Engineer: The target is arsenate reductase: MSEITIWHNPRCAKSRQTLELLRARGIEPKIVEYLKARPSVEQLRDAAKKLSARPADMMRKKEPAWRERDLNNAESDDDLFEAMFHEPVLIERPIVFRGDTAVIGRPPEAVLAII

The starting minibinder is: NNMSFEELFKWFMKSQGELYSDPLSRLFNAPPSQKQKAFDGVLEKVKADWDDFDPKEQPLVKGLIKLLRERVVLNQ

Modelled complex:
Amino acid sequence: MSEITIWHNPRCAKSRQTLELLRARGIEPKIVEYLKARPSVEQLRDAAKKLSARPADMMRKKEPAWRERDLNNAESDDDLFEAMFHEPVLIERPIVFRGDTAVIGRPPEAVLAII
Amino acid sequence: NNMSFEELFKWFMKSQGELYSDPLSRLFNAPPSQKQKAFDGVLEKVKADWDDFDPKEQPLVKGLIKLLRERVVLNQ
Repeated sequence: MSEITIWHNPRCAKSRQTLELLRARGIEPKIVEYLKARPSVEQLRDAAKKLSARPADMMRKKEPAWRERDLNNAESDDDLFEAMFHEPVLIERPIVFRGDTAVIGRPPEAVLAII
Repeated sequence: NNMSFEELFKWFMKSQGELYSDPLSRLFNAPPSQKQKAFDGVLEKVKADWDDFDPKEQPLVKGLIKLLRERVVLNQ
């Protein structure tokens, strides 16, 4: 069985609910508090690939950092990955990884698709 | 609600202070002509996080936002 990893924010109810769902199924995931241990740009590209998503689709566009960095006018996907690296609050949470796939736990029950 | 501004603020800072101290400091330190703009920044952050608050706590967050506007923005 592939190791399961969660990019977790303990201040977020959906992130906590997703972790609880995994634990209720007997899964103890590797927990990454991405606001403290920020993902590298390479890890962010890998996350987008596993989500089958563009970087904008894994970002929190309502965050003030989105407007402050003028990300609606970003010139490339690379600029968005760099923005997430510098401002990890921009990363949507939680993201749950298993092997070559990932899902955003919004709603938390979405995680059931990959476990 | 039954909580004073001071009680709501302390409660909020205990749970969310790590991410909210900067926008709140900008609000408290803003000169009167900039209080509304700084408040809009706090509100923007709250809107970004709205679905991430427990539903039972959302009324308390709403109450805090109302009191911030009344006491910090409009009382200036």

Analyst: Every structure and outcome here comes from computational prediction, not from an experiment.

Engineer: Give me a call on the binder substitution D49Y: keep, cut, or indifferent?

Analyst: Cut; predicted binding worsens. Asp49, in the binder's second helix, forms salt bridges with the target's Arg60 and Arg93. Tyrosine removes the charge and adds bulk, and the variant has no reliable pose. The starting design remains the reference, our best so far.

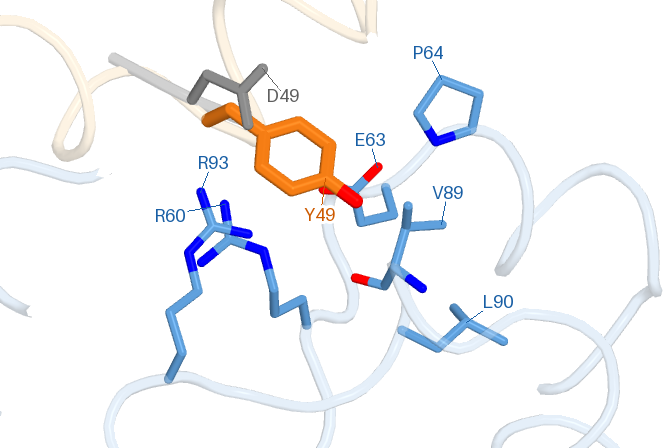
D49Y is overlaid on the earlier pose, with the old side chain gray, the new one orange, and target residues including Arg60, Glu63 and Arg93 blue. Throughout, dashed lines are the polar contacts of just the one model drawn; the text goes by what most predictions agree on, which may be fewer bonds.

Engineer: Does D49K improve affinity for the target?

Analyst: No, predicted affinity drops. Lysine might relieve the like-charge pairing with the target's Glu63, but it would face Arg60 and Arg93. Those arginines probably matter more, though the new contacts are uncertain.

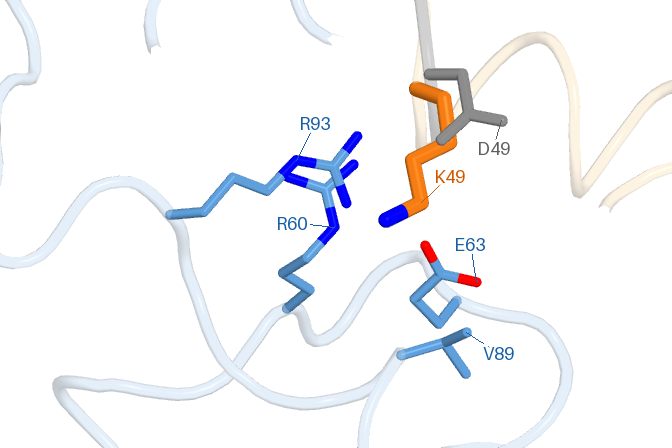
D49K is overlaid on the earlier pose beside target Arg60, Glu63, Val89 and Arg93.

Engineer: Where does K47A stand relative to the reference?

Analyst: Far ahead in predicted binding, so it becomes the reference. Lysine and alanine at this second-helix position both only graze the target's Lys62. Elsewhere, binder Gln16 gains a hydrogen bond to the backbone of target Arg11, while binder Asp54 loses its salt bridge to target Arg16. Removing a positive charge near a basic surface may help, but the local contacts don't explain so large a gain.

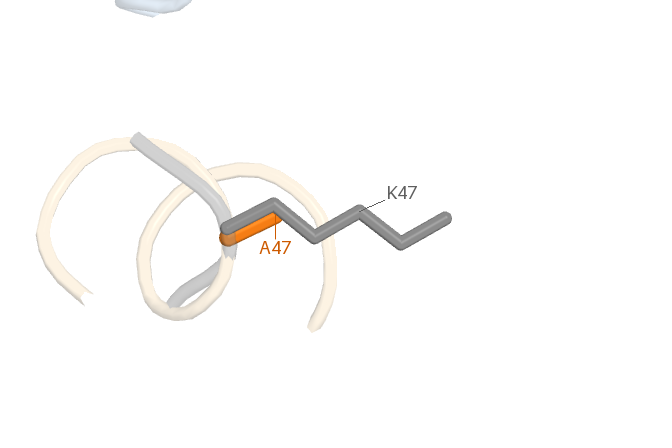
K47A is shown with no target residue close enough to draw.

Engineer: Keep, cut, or indifferent on A48S?

Analyst: Cut; modelled binding worsens sharply. Binder Ala48 rests against the target's Lys62 and Glu63, and its backbone hydrogen-bonds to Arg60. Serine retains all of that, so the contacts offer no explanation. Perhaps a hydroxyl is costly to bury there.

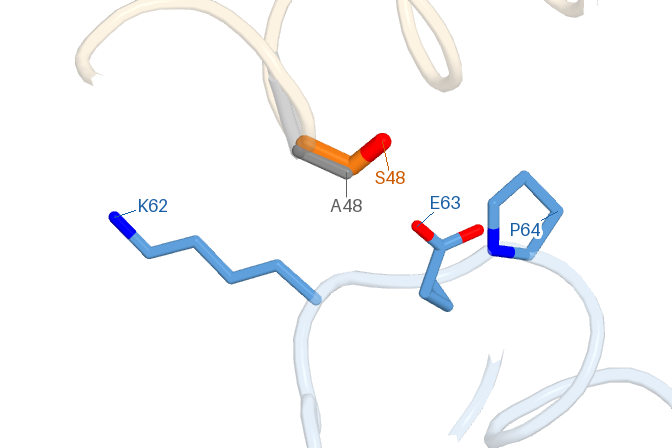
A48S is shown with target Lys62, Glu63 and Pro64.

Engineer: Does D52V raise affinity?

Analyst: No, computed affinity falls steeply. Binder Asp52, in the second helix, pairs with the target's Arg60, Arg93 and Arg106, touches Cys12, and shares a backbone hydrogen bond with Ala13. Valine yields no dependable pose, probably because it leaves that arginine cluster without a key countercharge.

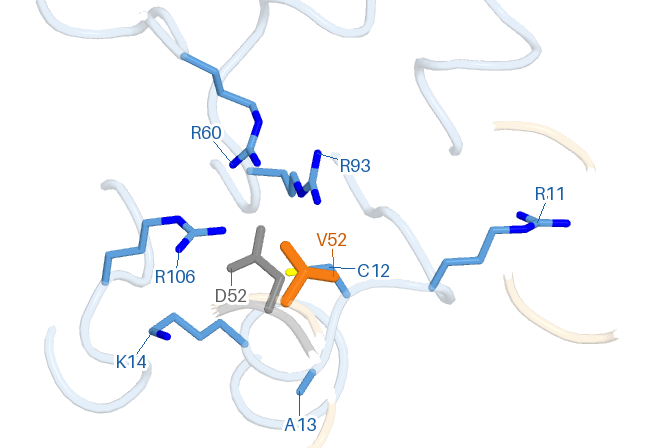
D52V is overlaid on the earlier pose among target residues including Cys12, Arg60, Arg93 and Arg106.

Engineer: How does A47E compare with the reference?

Analyst: About level in predicted binding, so Ala47 stays. Glutamate also just brushes the target's Lys62. Since neutral and acidic residues do equally well, the earlier gain plausibly comes from losing lysine.

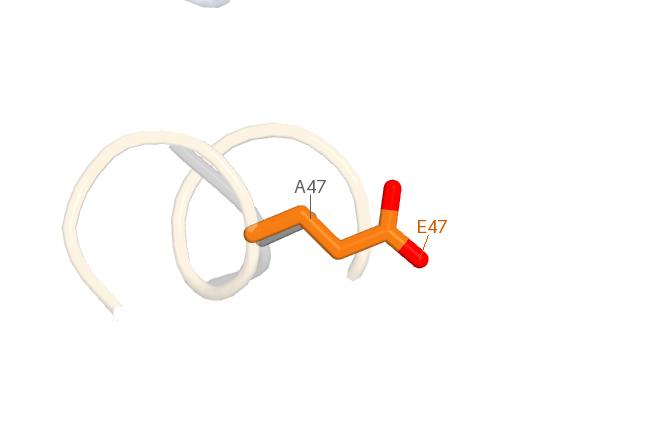
A47E is shown with no target residue within drawing range.

Engineer: What's the call on D49E?

Analyst: Cut; predicted binding is much worse. Glutamate keeps the salt bridges to target Arg60 and Arg93 and stays near Glu63, but binder Gln16 loses its hydrogen bond to target Arg11. The longer side chain may nudge the binder out of position, so charge alone seems insufficient.

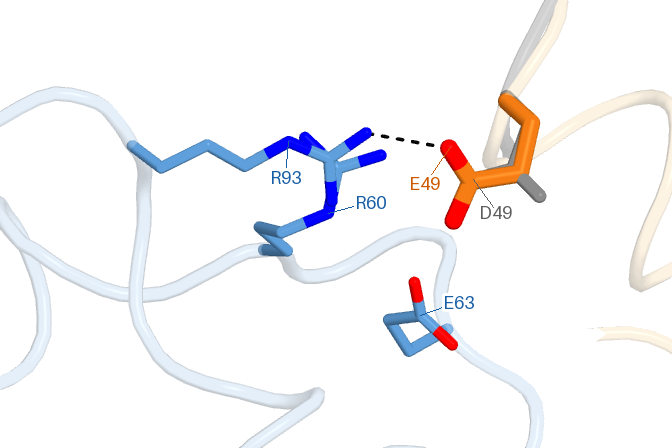
D49E is shown with target Arg60, Glu63 and Arg93.

Engineer: Is affinity any higher with E44Y?

Analyst: No, it is predicted to be far lower. Glu44, on the binder's second helix, lies against the target's Pro64 and forms a salt bridge with Arg67. Tyrosine cannot supply that charge, and its placement is unreliable.

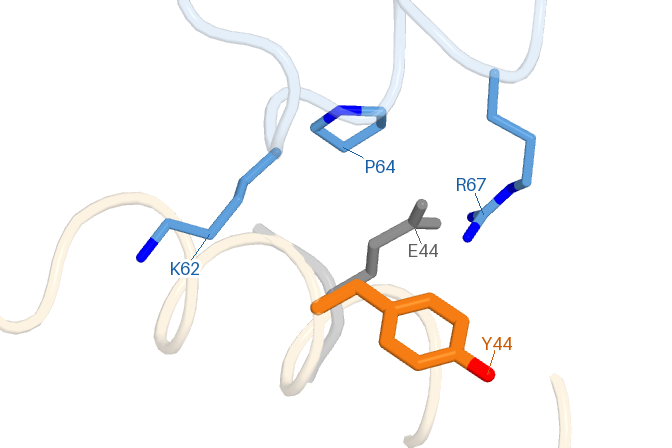
E44Y is shown with target Lys62, Pro64 and Arg67.

Engineer: Where does E44W stand?

Analyst: Far behind the reference in modelled binding, again without a trustworthy pose. Aromatic rings can stack on proline, yet neither ring replaces glutamate beside target Pro64. That suggests the bridge to Arg67 matters, or that room is limited.

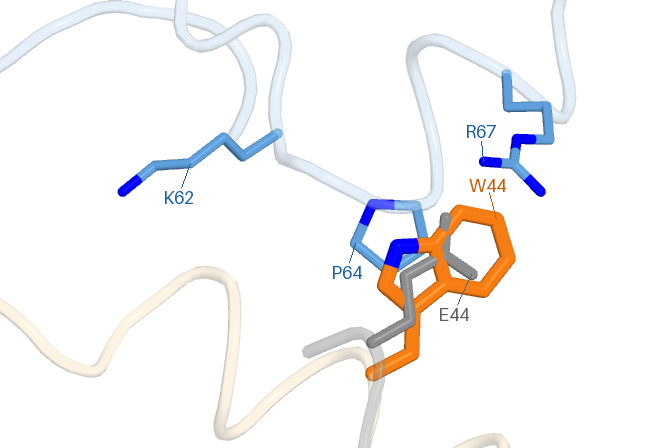
E44W is shown beside target Lys62, Pro64 and Arg67.

Engineer: Give me a call on L19Y.

Analyst: Cut; expected binding worsens greatly. In the reference, Leu19 on the binder's first helix leans against target Arg11. The larger tyrosine may not fit, though there is no credible pose to confirm that.

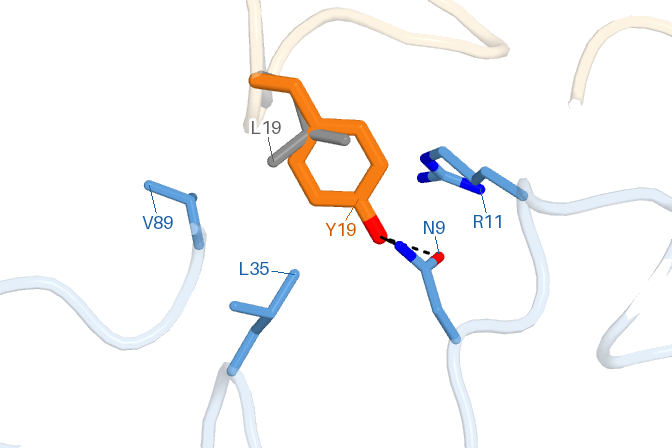
L19Y is shown with target Asn9, Arg11, Leu35 and Val89.

Engineer: Does Q16I improve affinity?

Analyst: No, predicted affinity drops a long way. Binder Gln16 reaches from the first helix to hydrogen-bond with the backbone of target Arg11. Isoleucine's side chain cannot make that bond, which may be why the complex has no clear arrangement.

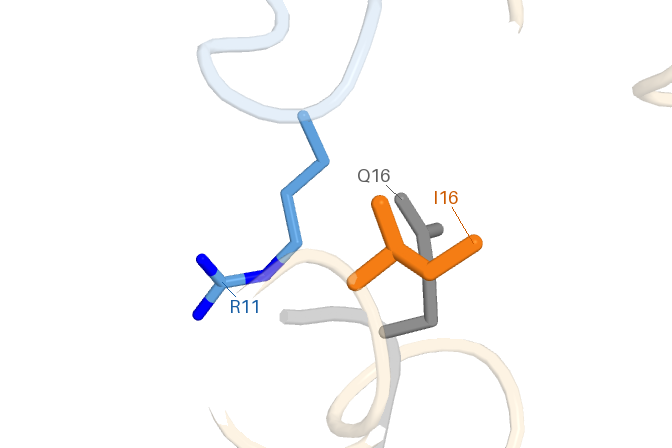
Q16I is shown with target Arg11.

Engineer: Where does D52E land against the reference?

Analyst: Far behind in computed binding, with no reliable pose. Glutamate keeps the charge that suits target Arg60, Arg93 and Arg106 but holds it farther out. Taken with the valine round, this suggests the site needs both aspartate's charge and its short reach.

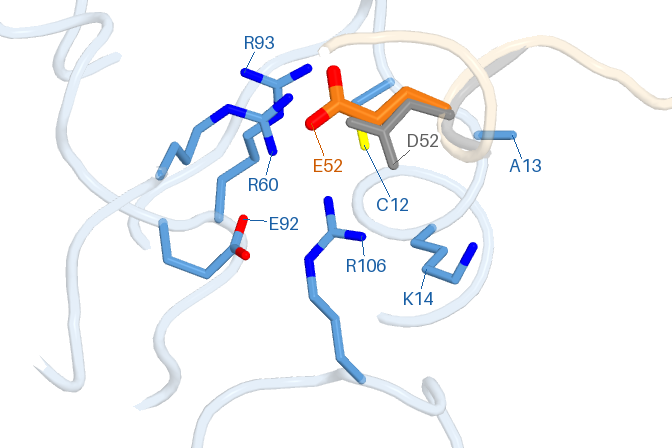
D52E is overlaid on the earlier pose near target residues including Cys12, Arg60, Arg93 and Arg106.

Engineer: Keep, cut, or indifferent on L19D?

Analyst: Keep; predicted binding improves, making K47A/L19D the reference. Like leucine, aspartate sits against target Arg11, but it adds a salt bridge to it and a hydrogen bond to target Asn9. Binder Glu18 also gains a salt bridge with target Lys36. A small acid appears to suit this polar, basic patch better than leucine or tyrosine.

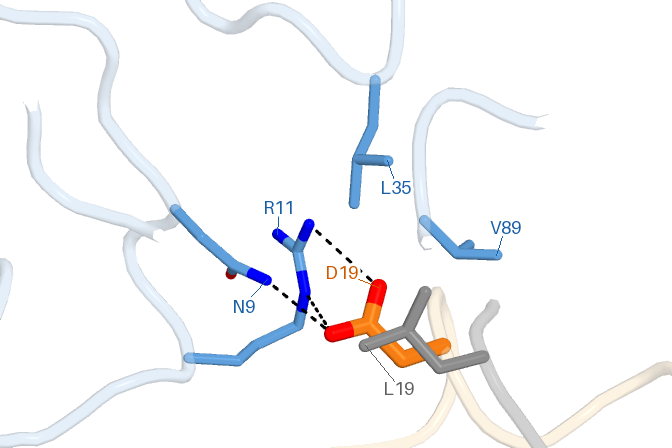
L19D is shown with target Asn9, Arg11, Leu35 and Val89.

Engineer: Does G41S increase affinity?

Analyst: No, modelled affinity is about steady, so the binder keeps Gly41. This second-helix glycine skims the target's Pro64. Serine also approaches Arg67 and Glu68, but apparently too lightly to matter.

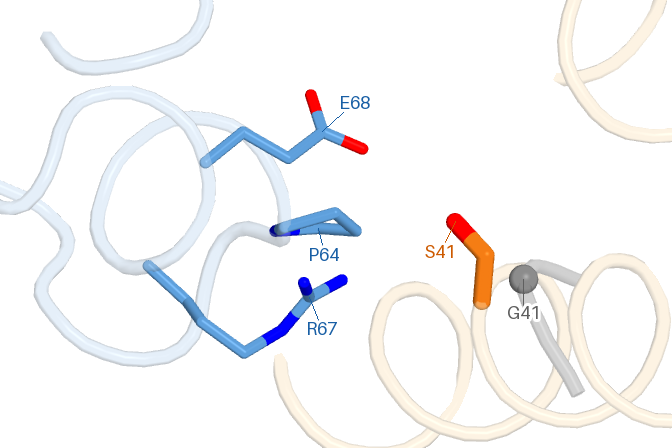
G41S is shown with target Pro64, Arg67 and Glu68.

Engineer: How does D51W stand against the reference?

Analyst: Far behind in predicted binding. Binder Asp51, in the second helix, hydrogen-bonds to target Lys14 through its backbone. Tryptophan could in principle do the same, yet it gives no dependable pose. Added bulk or lost negative charge could be responsible.

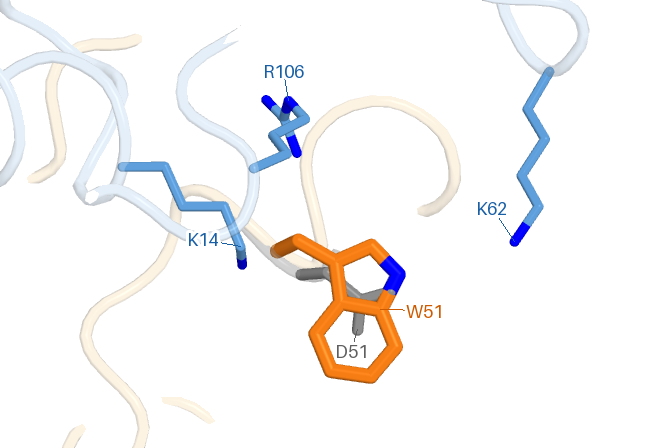
D51W is overlaid on the earlier pose with target Lys14, Lys62 and Arg106.

Engineer: What's your call on Q16E?

Analyst: Cut; computed binding is much weaker. Binder Gln16 nestles against target Arg11 and bonds to its backbone, whereas glutamate only grazes Arg11 and Glu33. Binder Glu18 loses its bridge to target Lys36, and binder Asp19 its packing against Arg11. A new bridge from binder Arg26 to target Glu68 and packing of binder Lys45 against target Glu63 don't compensate. Like the isoleucine round, this suggests a need for a side-chain hydrogen-bond donor.

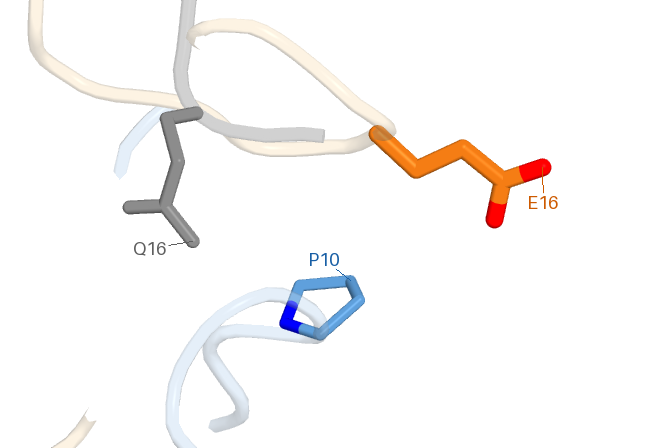
Q16E is shown near target Pro10, with the old binder laid onto the new pose.

Engineer: Does P23Y improve affinity?

Analyst: Yes, predicted affinity improves, and the substitution joins the reference. Pro23, in the binder's first helix, has no consistent target contact, while tyrosine reaches the target's Pro64. Packing a ring against proline probably helps, and removing proline from a helix may contribute too.

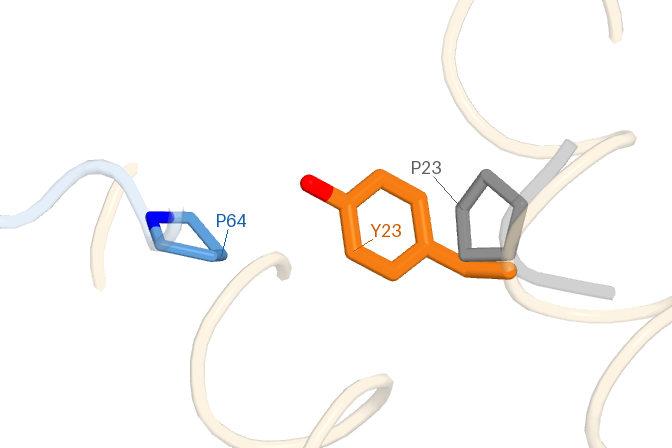
P23Y is shown with target Pro64.

Engineer: Where does E18W stand relative to the reference?

Analyst: Far behind in expected binding. Glu18, on the binder's first helix, lies along target Arg11 and forms salt bridges with it and Lys36. Tryptophan makes no lasting contact. The backbone of binder Gly17 gains a hydrogen bond to Arg11, but binder Gln16 loses its own. The missing charge pairs are the likely cost.

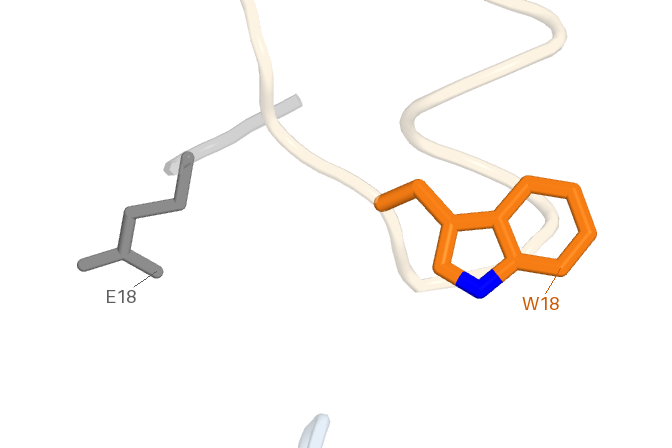
E18W is shown with the old binder laid onto the new pose and no target residue close enough to draw.

Engineer: Which design is best overall?

Analyst: K47A/L19D/P23Y, which has a confidently modelled interface and is predicted to bind far better than the start: NNMSFEELFKWFMKSQGEDYSDYLSRLFNAPPSQKQKAFDGVLEKVAADWDDFDPKEQPLVKGLIKLLRERVVLNQ

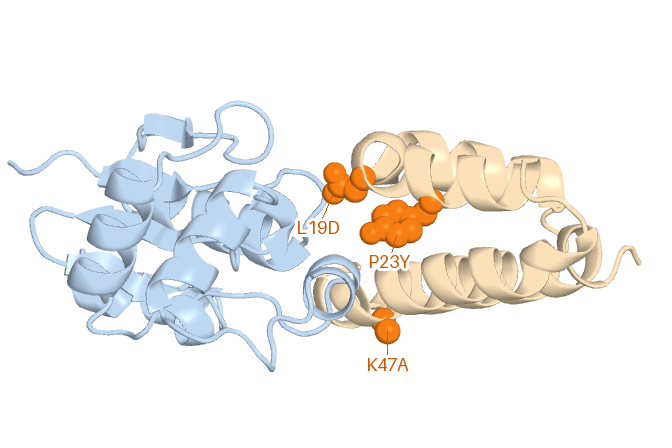
The final complex shows the target in pale blue and the binder in pale orange, with the side chains changed by K47A/L19D/P23Y as orange spheres.

Engineer: What does this target want from a binder?

Analyst: The predictions favor precisely placed acids facing its basic residues. On the binder's second helix, that means short aspartates at 49 and 52 for the target's arginine cluster, Glu44 for target Arg67, and Asp51 beside target Lys14. Alanine suits binder position 48, while 47 does better with alanine or glutamate than with lysine. Binder Lys45 pairs with target Glu63, though no round tests it.

On the first helix, they favor Gln16 as a donor to the backbone of target Arg11, Glu18 and Asp19 as partners for that arginine's charge, and Tyr23 against target Pro64.

They disfavor aromatics at binder positions 18, 19, 44, 49 and 51, lysine at 49, and branched hydrophobic residues at 16 and 52. Even the conservative-looking A48S, D49E, D52E and Q16E carry large predicted costs, so side-chain length and hydrogen bonding appear to matter alongside charge.